# Recognizing a helical face and a strand edge on an RBP11-like domain

The RBP11-like dimerisation domain of a DNA-directed RNA polymerase from Lotharella poses two chemical problems side by side. Its helices present hydrocarbon interspersed with charged groups, while a neighboring strand offers backbone hydrogen bonds that demand precise alignment. A 93-residue minibinder meets both, with its first helix along the helical face and its strand paired with the target's.

Target sequence: MYFTHKILIEGENYTLGNLIIFFFKKNYFVKYSNYEVLHPLREVLLLYITIKKDSKIHIILRDCLKVIKIFLKLLIKIIMKNTDIK

Starting binder: MESSSSSERAARAREIFIFVLAMRLLSRRVEAIEADLDIKIRPEESSHKQKSGNELRIKSSRDTEEAEKKLEEEEEQEFKEELEELEEEDERQ

Structure prediction before any mutation:
């Protein structure tokens, strides 16, 4: 049995939305996910996530954010290695 | 003749710098969202039994704004100082 949760993140837009949904779709416990940007000028991100009833949305989101941090750190390293900054 | 090549190198470095800065700021905002989420992971009082499809309301940190401004200013200032030093040496030759 699946439940749809709504997550409202103020101060974010489609940039973070795309990243979160990308990793949500790779998560075994996530059946369906999508996002909306309610106020592009005010940057309000609304996430929809459908997970199993016994799953914990806070943990799934936290794991997703942790993976995003690792991804961003690796990407920065690769870019800086190729840029040869002072 | 090579000044356009040097100008192209500077433009590319600036683009990469802006991109890396944006990613670092995003990473810091993600950290702030994680922290806010940890505060909200407490057992909710059972005032209602009708809602299992809960909404989470999370705020991205404003600390990211300061870090963004600081990093941007530091890199811009270092770049300007290097250019000024080179120009001053040219005048003195």
């Amino acid at each position: 049995m699946y439940f749809t949760h709504k997550i409202l993140i103020e101060g974010e837009n489609y940039t973070l939305g795309n990243l979160i949904i990308f990793f949500f779709k790779k998560n075994y416990f996530v059946k369906y996910s999508n996002y909306e940007v309610l106020h592009p000028l005010r940057e309000v991100l609304l996430l929809y996530i459908t997970i199993k009833k016994d799953s914990k949305i806070h943990i799934i989101l936290r794991d997703c954010l942790k993976v995003i941090k690792i991804f961003l750190k690796l990407l920065i390293k690769i870019i800086m290695k190729n840029t040869d900054i002072k | 003749m090579e000044s356009s090549s040097s100008s192209e190198r500077a433009a590319r470095a600036r683009e990469i710098f802006i991109f890396v800065l944006a990613m670092r700021l995003l990473s810091r905002r993600v950290e702030a969202i994680e922290a806010d989420l940890d505060i909200k992971i407490r057992p909710e009082e059972s005032s209602h039994k009708q809602k299992s499809g809960n909404e989470l309301r999370i705020k991205s940190s404003r600390d990211t704004e300061e870090a963004e401004k600081k990093l941007e200013e530091e890199e811009e200032q270092e770049f300007k100082e290097e250019l000024e030093e080179l120009e001053e040496e040219d005048e003195r030759q």

All structures and binding outcomes here are computed, not measured. Mutations are always in the binder, and each variant is compared with the parent sequence, the best design up to that point.

## Variant 1

With Ile41→Val/Ile58→Leu/Glu82→Leu in the binder, predicted affinity rises. Val41 keeps its predecessor's contact with target His58. In the strand, Leu58 gives up packing against target Ile9 but retains backbone hydrogen bonds to target Leu8 and Glu10. In the second helix, Leu82 reaches target Ile85, which the glutamate did not engage. That nonpolar pairing may help, although no mutation is tested alone. All three are carried forward.

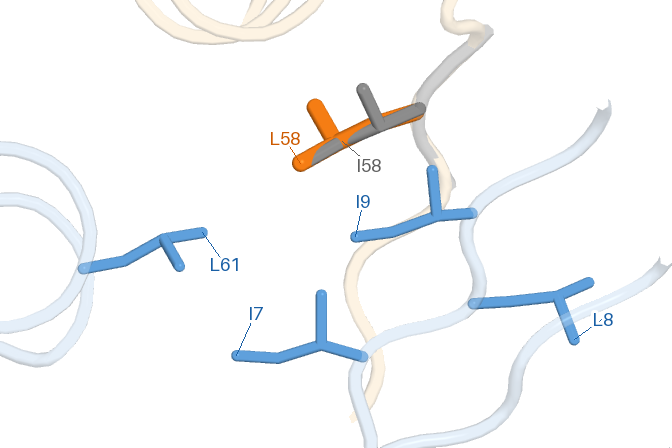
Ile58→Leu near target Ile7, Leu8, Ile9 and Leu61, with the old side chain in gray, the new in orange and target residues in blue. Dashes in these pictures mark polar contacts in a single prediction; the text follows the consensus of the predictions, so the two can differ.

## Variant 2

Swapping in Arg9→Thr/Asn54→Leu/Arg57→Asn/Ser60→Thr gives a weaker predicted binder. Position 9 makes no lasting contact either way, but the strand pairing frays. Residues 54 and 56 lose their backbone hydrogen bonds to target Lys6, and Asn57 only grazes target Leu8. In the following loop, Thr60 loses the serine's hydrogen bonds to target Glu10, Gly11 and Glu12. Threonine keeps a hydroxyl, so its added methyl may be the obstacle.

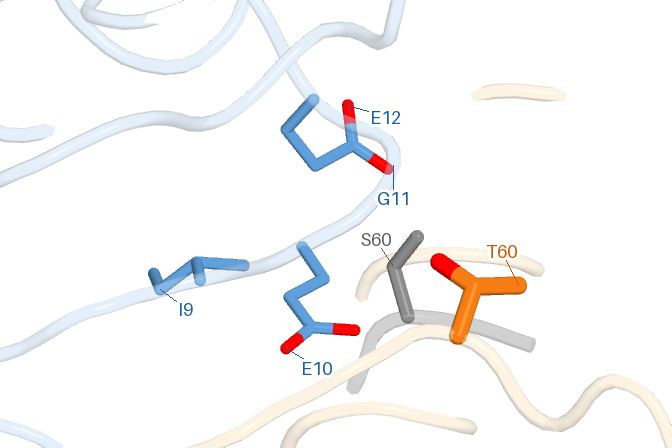
Ser60→Thr beside target Glu10, Gly11 and Glu12.

## Variant 3

For Leu37→Val/Leu58→Met/Glu89→Asp, the prediction is poorer binding. In the first helix, the shorter Val37 still touches target His58 and Leu61 but no longer reaches Arg62. Met58 restores packing against target Ile9, while Asp89 loses a faint contact with target Lys86. Binder Glu34 also stops packing against target Lys69, so a looser helical fit may outweigh the strand's gain.

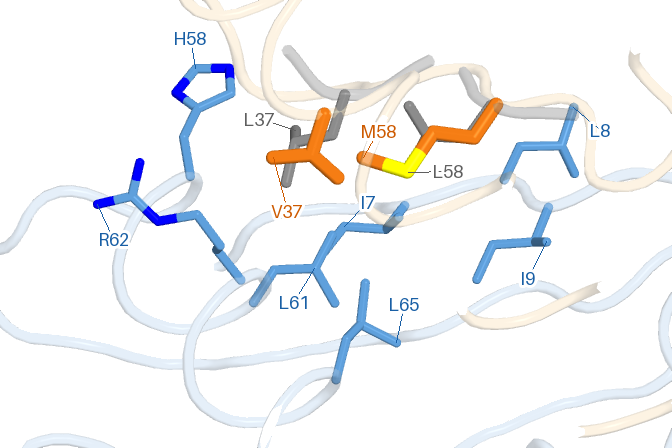
Leu58→Met and Leu37→Val among target Ile9, His58, Leu61 and Arg62.

## Variant 4

Phe17→Tyr/Arg29→Gly/Leu58→Ile is expected to make a poorer binder than the parent sequence. Gly29 forfeits the arginine's packing and salt bridge with target Glu12, and glycine tends to destabilize a helix. Binder Arg62 picks up that acid and Ile58 regains target Ile9, apparently without compensating. Tyr17 loses a marginal contact with target Ile85, and binder Ser60 loses hydrogen bonds to the target loop.

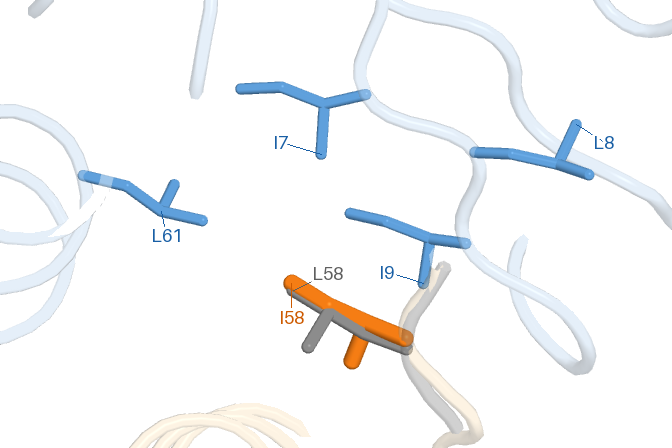
Leu58→Ile near target Ile7, Leu8, Ile9 and Leu61.

## Variant 5

Set against the parent sequence, Leu56→Ile/Lys59→Ser/Ser61→Asn/Thr64→Arg has the predicted advantage. Ile56, whose β-branched shape suits a strand, preserves the backbone pairing and adds target Ile57 to its contact with target Ile7. Arg64 spans a gap that threonine did not, hydrogen-bonding to the backbone of target Gly11 and forming a salt bridge with target Glu43. Ser59 largely releases target Glu10, which Asn61 now brushes. Positions 56 and 64 are plausible contributors, and all four mutations are kept.

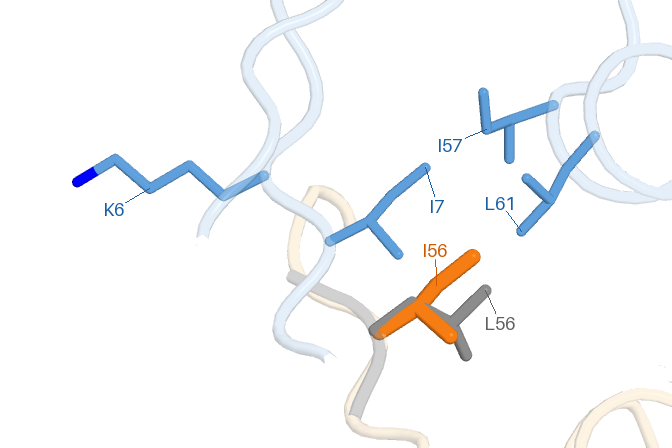
Leu56→Ile among target Lys6, Ile7, Ile57 and Leu61.

## Variant 6

If Glu2→Gln/Arg12→Ser/Asn61→Ser is introduced, the binder is expected to bind far worse. Position 2 stays out of contact, Ser12 loses the arginine's glancing approach to target Thr83 and Asp84, and Ser61 brushes target Glu10 but no longer Gly11. Binder Val20 also leaves target Ile76. These modest changes do not explain so large a decline.

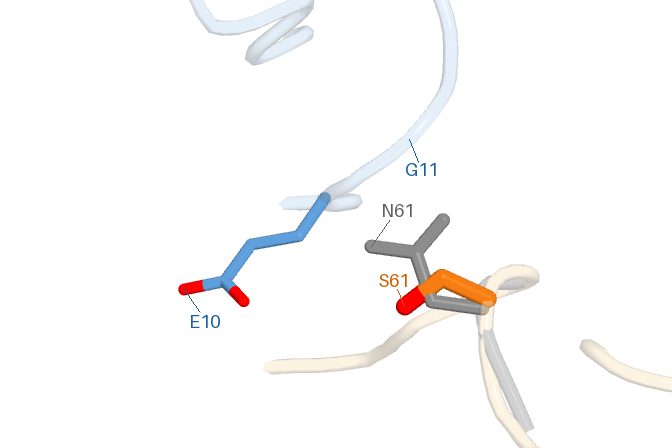
Asn61→Ser beside target Glu10 and Gly11.

## Variant 7

With Val30→Asp/Val41→Ala/Arg57→Phe, predicted affinity falls sharply, and the complex cannot be modelled reliably. In the parent sequence, Val30 rests against target Leu65 and Lys69, Val41 against target His58, and Arg57 against target Leu8. Aspartate at 30 would press a charge against hydrocarbon, at a cost in lost hydration. It is a reasonable suspect, but the other mutations also alter contacts.

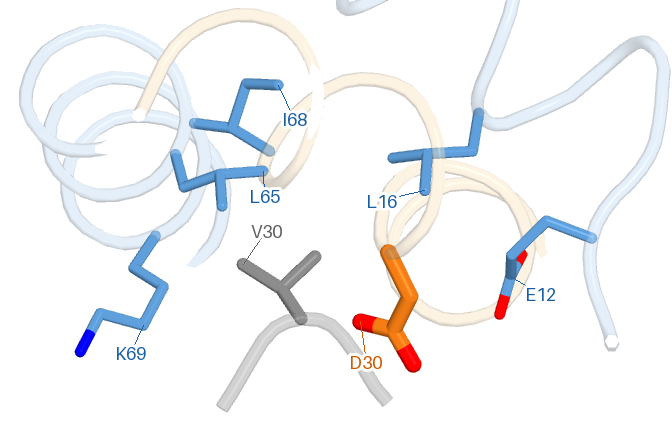
Val30→Asp, overlaid on the parent sequence's pose, near target Leu16, Leu65, Ile68 and Lys69.

## Variant 8

Substituting Ile16→Glu/Val20→Ile/Ser60→Lys yields a much weaker binder in the model. Glu16 trades packing against target Thr83 for a hydrogen bond and puts a charge beside target Ile79. Ile20 shifts from target Ile76 to Ile79. Lys60 loses all the serine's contacts with the target loop, despite the acids there, and binder Arg64 releases target Gly11. As in variant 2, geometry at position 60 seems to favor serine.

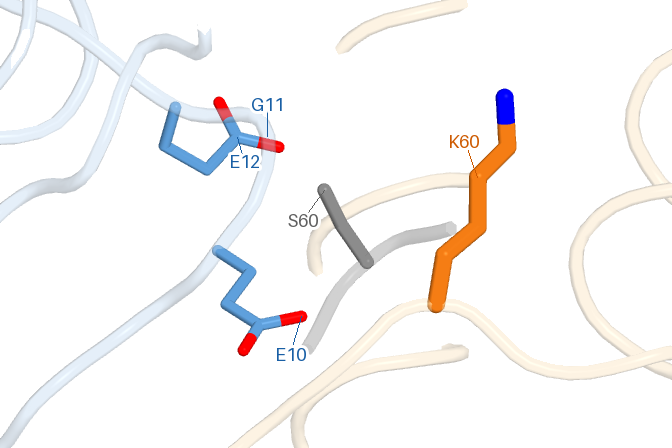
Ser60→Lys beside target Glu10, Gly11 and Glu12.

## Variant 9

The computed verdict on Arg12→Gln/Leu58→Ile/Leu86→Ala is far weaker binding. Ile58 again recovers target Ile9, but Gln12 loses the faint contacts with target Thr83 and Asp84. In the second helix, Ala86 falls short of target Ile85, and binder Leu82 lets go of it too. With binder Val20 also leaving target Ile76, this end of the interface appears to loosen.

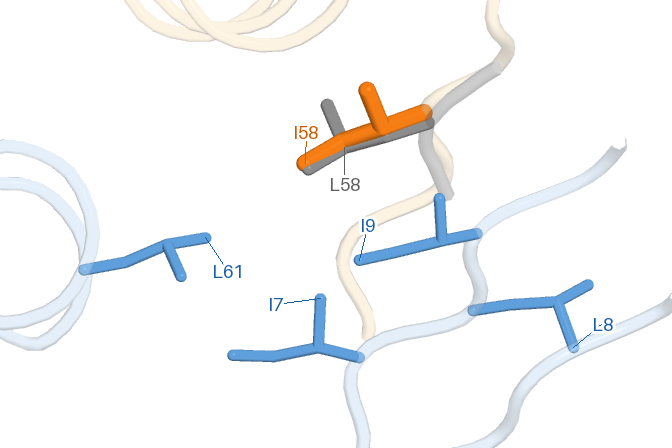
Leu58→Ile alongside target Ile7, Leu8, Ile9 and Leu61.

## Variant 10

A binder carrying Arg12→Glu/Asn54→Val/Arg64→Leu is predicted to bind less well than the parent sequence. Leu64 cannot make the arginine's polar bonds to target Gly11 and Glu43, and Val54 loses the backbone hydrogen bond to target Lys6. Glu12 in the binder has no lasting partner. Each replacement of Arg12 has accompanied a decline, perhaps because its charge complements target Asp84, though none is tested alone.

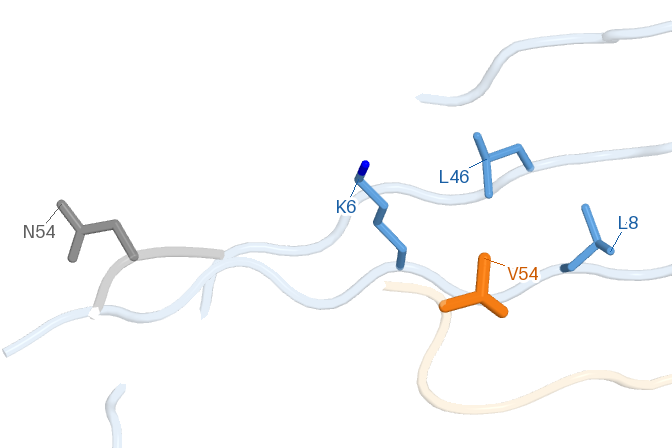
Asn54→Val near target Lys6, Leu8 and Leu46, with the earlier binder overlaid on the new pose.

## Variant 11

Between Phe19→Met/Met23→Ile/Leu37→His/Arg64→Tyr and the parent sequence, the prediction strongly favors the parent. Met19 loses the ring's packing against target Leu75 and Ile79, although Ile23 extends from target Ile76 to Leu72 and Leu75. His37 hydrogen-bonds to target His58 but abandons target Arg62, and Tyr64 makes neither of the arginine's polar bonds. The new contacts seem insufficient to offset such scattered losses.

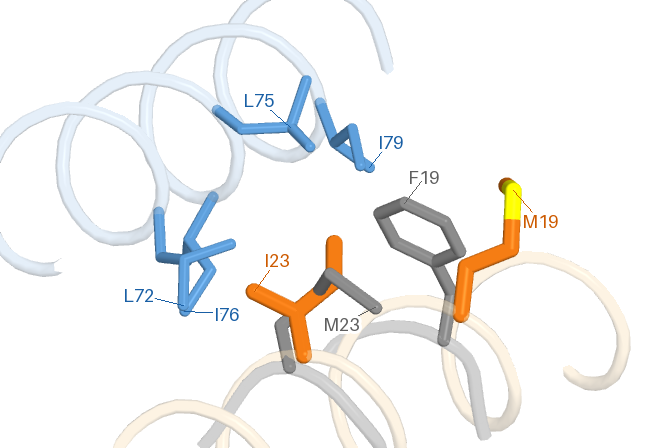
Met23→Ile and Phe19→Met near target Leu72, Leu75, Ile76 and Ile79.

## Variant 12

If the binder takes Glu2→Asn/Arg9→Lys/Arg24→Pro, modelled binding becomes much worse. Position 2 remains free, and Lys9 loses light contacts with target Asp84 and Ile85. Pro24 sits against target Ile76 more steadily than arginine did, but proline lacks the amide hydrogen that a helix needs. Distortion of the first helix could explain why binder Val20 and Glu34 leave target Ile76 and Leu65, respectively.

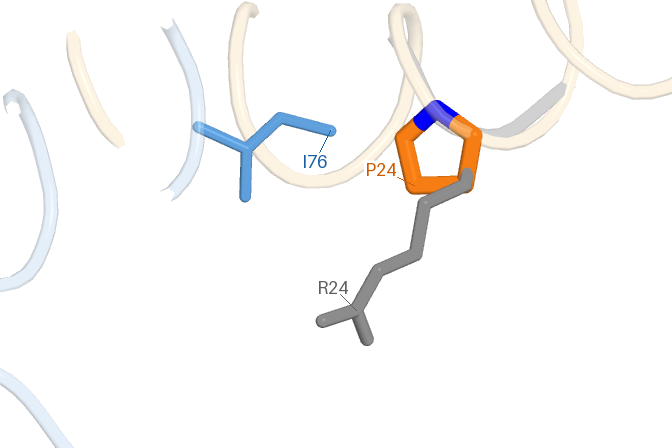
Arg24→Pro beside target Ile76.

## Variant 13

Introducing Phe19→Met/Arg24→Glu/Asp38→Asn lowers predicted affinity. Met19 again fails to hold target Leu75 and Ile79, suggesting that this patch suits a broad, rigid ring. Asn38 reduces the salt bridge with target Arg62 to a hydrogen bond from a neutral amide. Glu24 gains packing against target Ile76, apparently too little to compensate.

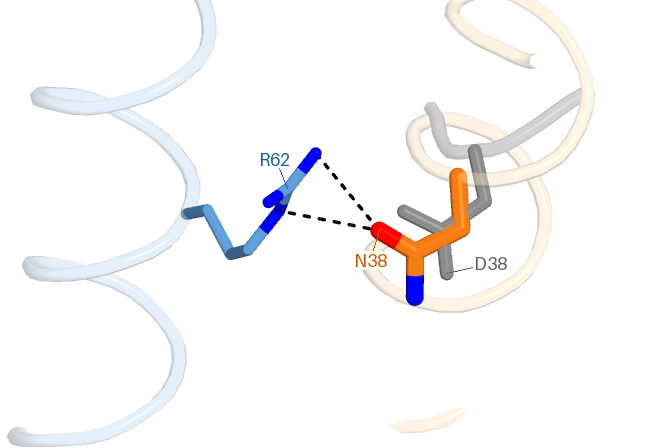
Asp38→Asn beside target Arg62.

## Variant 14

Swapping in Arg24→Lys/Glu31→Lys/Glu85→Asp leaves a binder that is predicted to be weaker. Lys24 skims target Ile76 as arginine did, and Asp85 loses a faint contact with target Lys86. Lys31 still lies against target Lys69, but now pairs like charges. Repulsion may be the cost, and binder Glu34 also loses its packing against target Leu65 and Lys69.

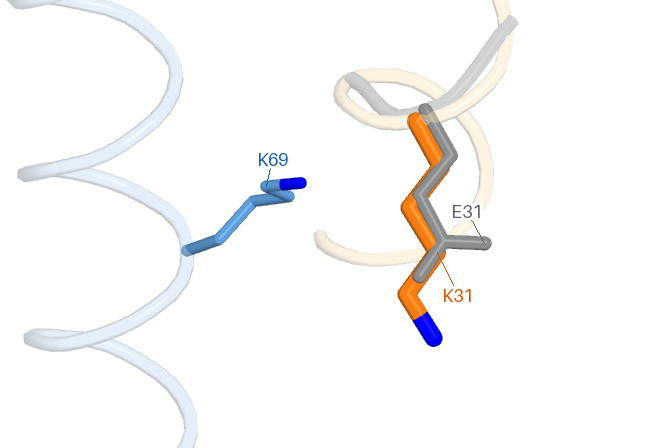
Glu31→Lys beside target Lys69.

## Variant 15

For Asn54→Val/Arg57→Lys/Asn61→Leu, the calculation finds essentially no difference in binding. Lys57 covers target Leu8 as arginine did, Val54 joins it there, and Leu61 settles against target Glu10 and Gly11. The backbone bonding to target Lys6 passes from binder residues 54 and 56 to Glu55. This end of the strand appears adaptable, so valine alone may not explain variant 10. The parent sequence is retained.

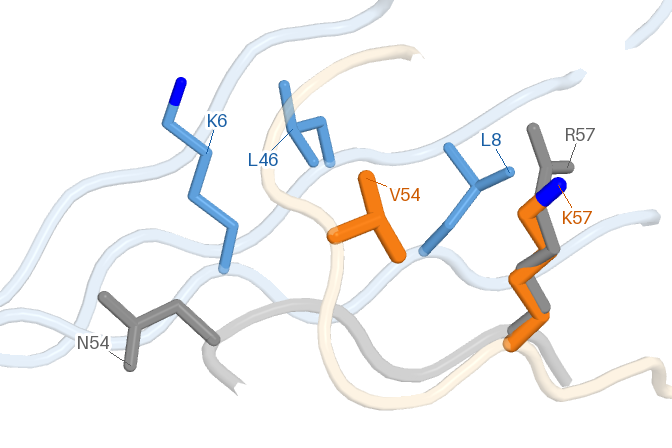
Asn54→Val and Arg57→Lys near target Lys6, Leu8 and Leu46, with the earlier binder overlaid on the new pose.

## Variant 16

Val41→Leu/Ile56→Val/Leu86→Phe is modelled as a poorer binder than the parent sequence. Leu41 maintains contact with target His58. Val56 preserves the strand pairing but, one carbon shorter, misses target Ile57. Phe86 fails to hold target Ile85, as alanine did, which suggests that shape matters there more than bulk.

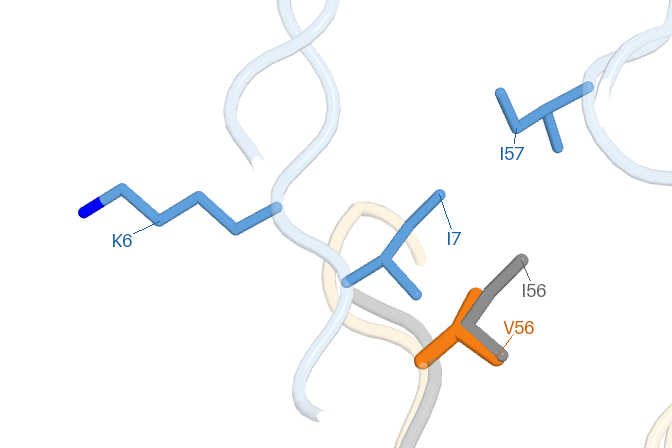
Ile56→Val near target Lys6, Ile7 and Ile57.

## Variant 17

Comparing Arg29→Lys/Leu82→Val/Glu85→Arg with the parent sequence, predicted binding favors the parent. Lys29 preserves both packing and the salt bridge with target Glu12. The shorter Val82 only grazes target Ile85, Arg85 brings positive charge near target Lys86, and binder Val20 leaves target Ile76. The second-helix mutations are thus plausible causes, though unproven.

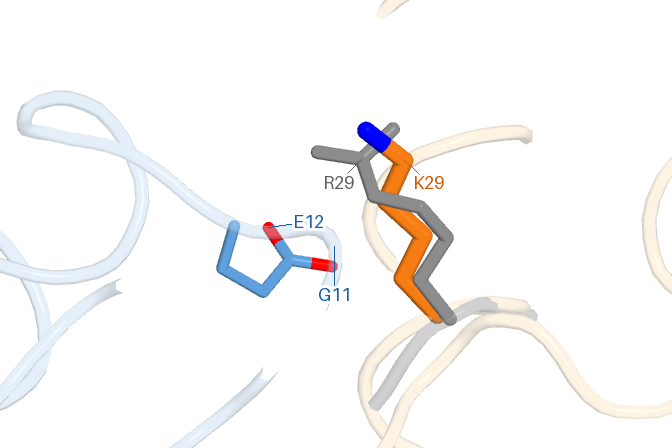
Arg29→Lys beside target Gly11 and Glu12.

## Variant 18

If Ala13→Val/Arg24→Lys/Asp63→Gly is made, the binder is expected to bind better. Lys24 now rests against target Ile76, which arginine only skimmed, and binder Asn54 gains target Phe3. Val13 loses the alanine's contact with target Ile85. Loop position 63 touches the target in neither form, though glycine may ease the turn. Lys24 also appeared in the less favorable variant 14, so the contacts leave the gain largely unexplained. All three mutations are adopted.

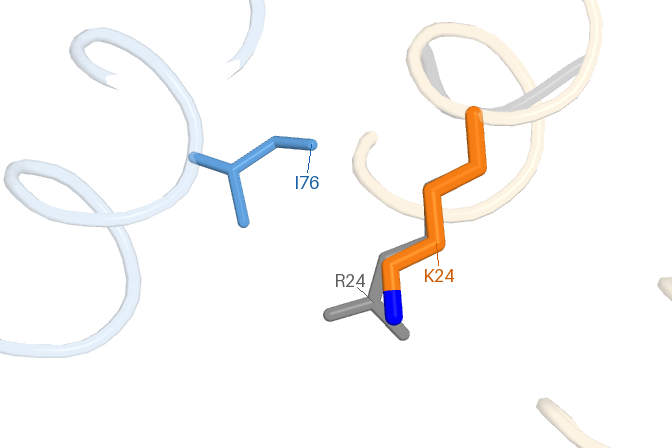
Arg24→Lys beside target Ile76.

## What the target asks of a binder

The best design combines the mutations of variants 1, 5 and 18. It is predicted to bind far better than the starting sequence, through a confidently modelled interface.

Final binder: MESSSSSERAARVREIFIFVLAMKLLSRRVEAIEADLDIKVRPEESSHKQKSGNEIRLSSNRGREEAEKKLEEEEEQEFKELLEELEEEDERQ

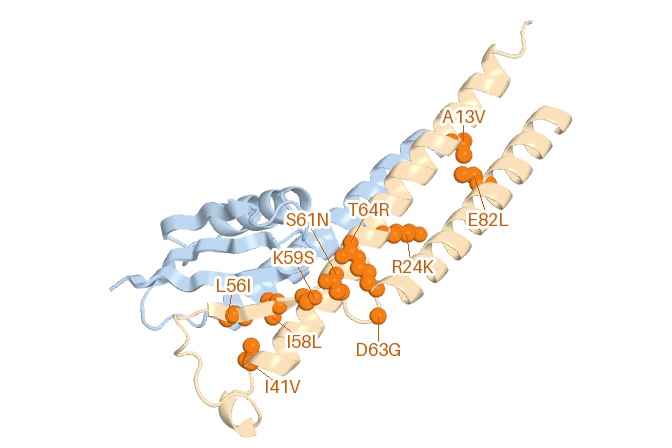
The final complex, with the target in pale blue, the binder in pale orange and side chains that differ from the start as orange spheres.

Because mutations came in groups, preferences at single positions remain inferences. Along the binder's first helix, the predictions favor a nonpolar stripe: Ile16, Phe19, Val20 and Met23 over target Leu75, Ile76 and Ile79, continuing through Leu26, Val30, Ile33, Leu37 and Val41 toward target His58. Complementary charges border it, with a base at 29 for target Glu12, acids at 31 and 34 for target Lys69, and Asp38 for target Arg62.

At the strand edge, they favor backbone pairing through binder residues 56 and 58, with isoleucine at 56 reaching target Ile57 and arginine or lysine at 57 covering target Leu8. The target's Glu10–Glu12 loop suits a compact serine at 60 and a long, hydrogen-bonding arginine at 64. Arg12, Leu82 and Leu86 also seem worth keeping in the binder, although they make no steady contact in the final model.

The predictions disfavor charges within the nonpolar stripe, proline or glycine inside the first helix, like charge against target Lys69, added bulk at 60, and shortened side chains that fall short of their partners.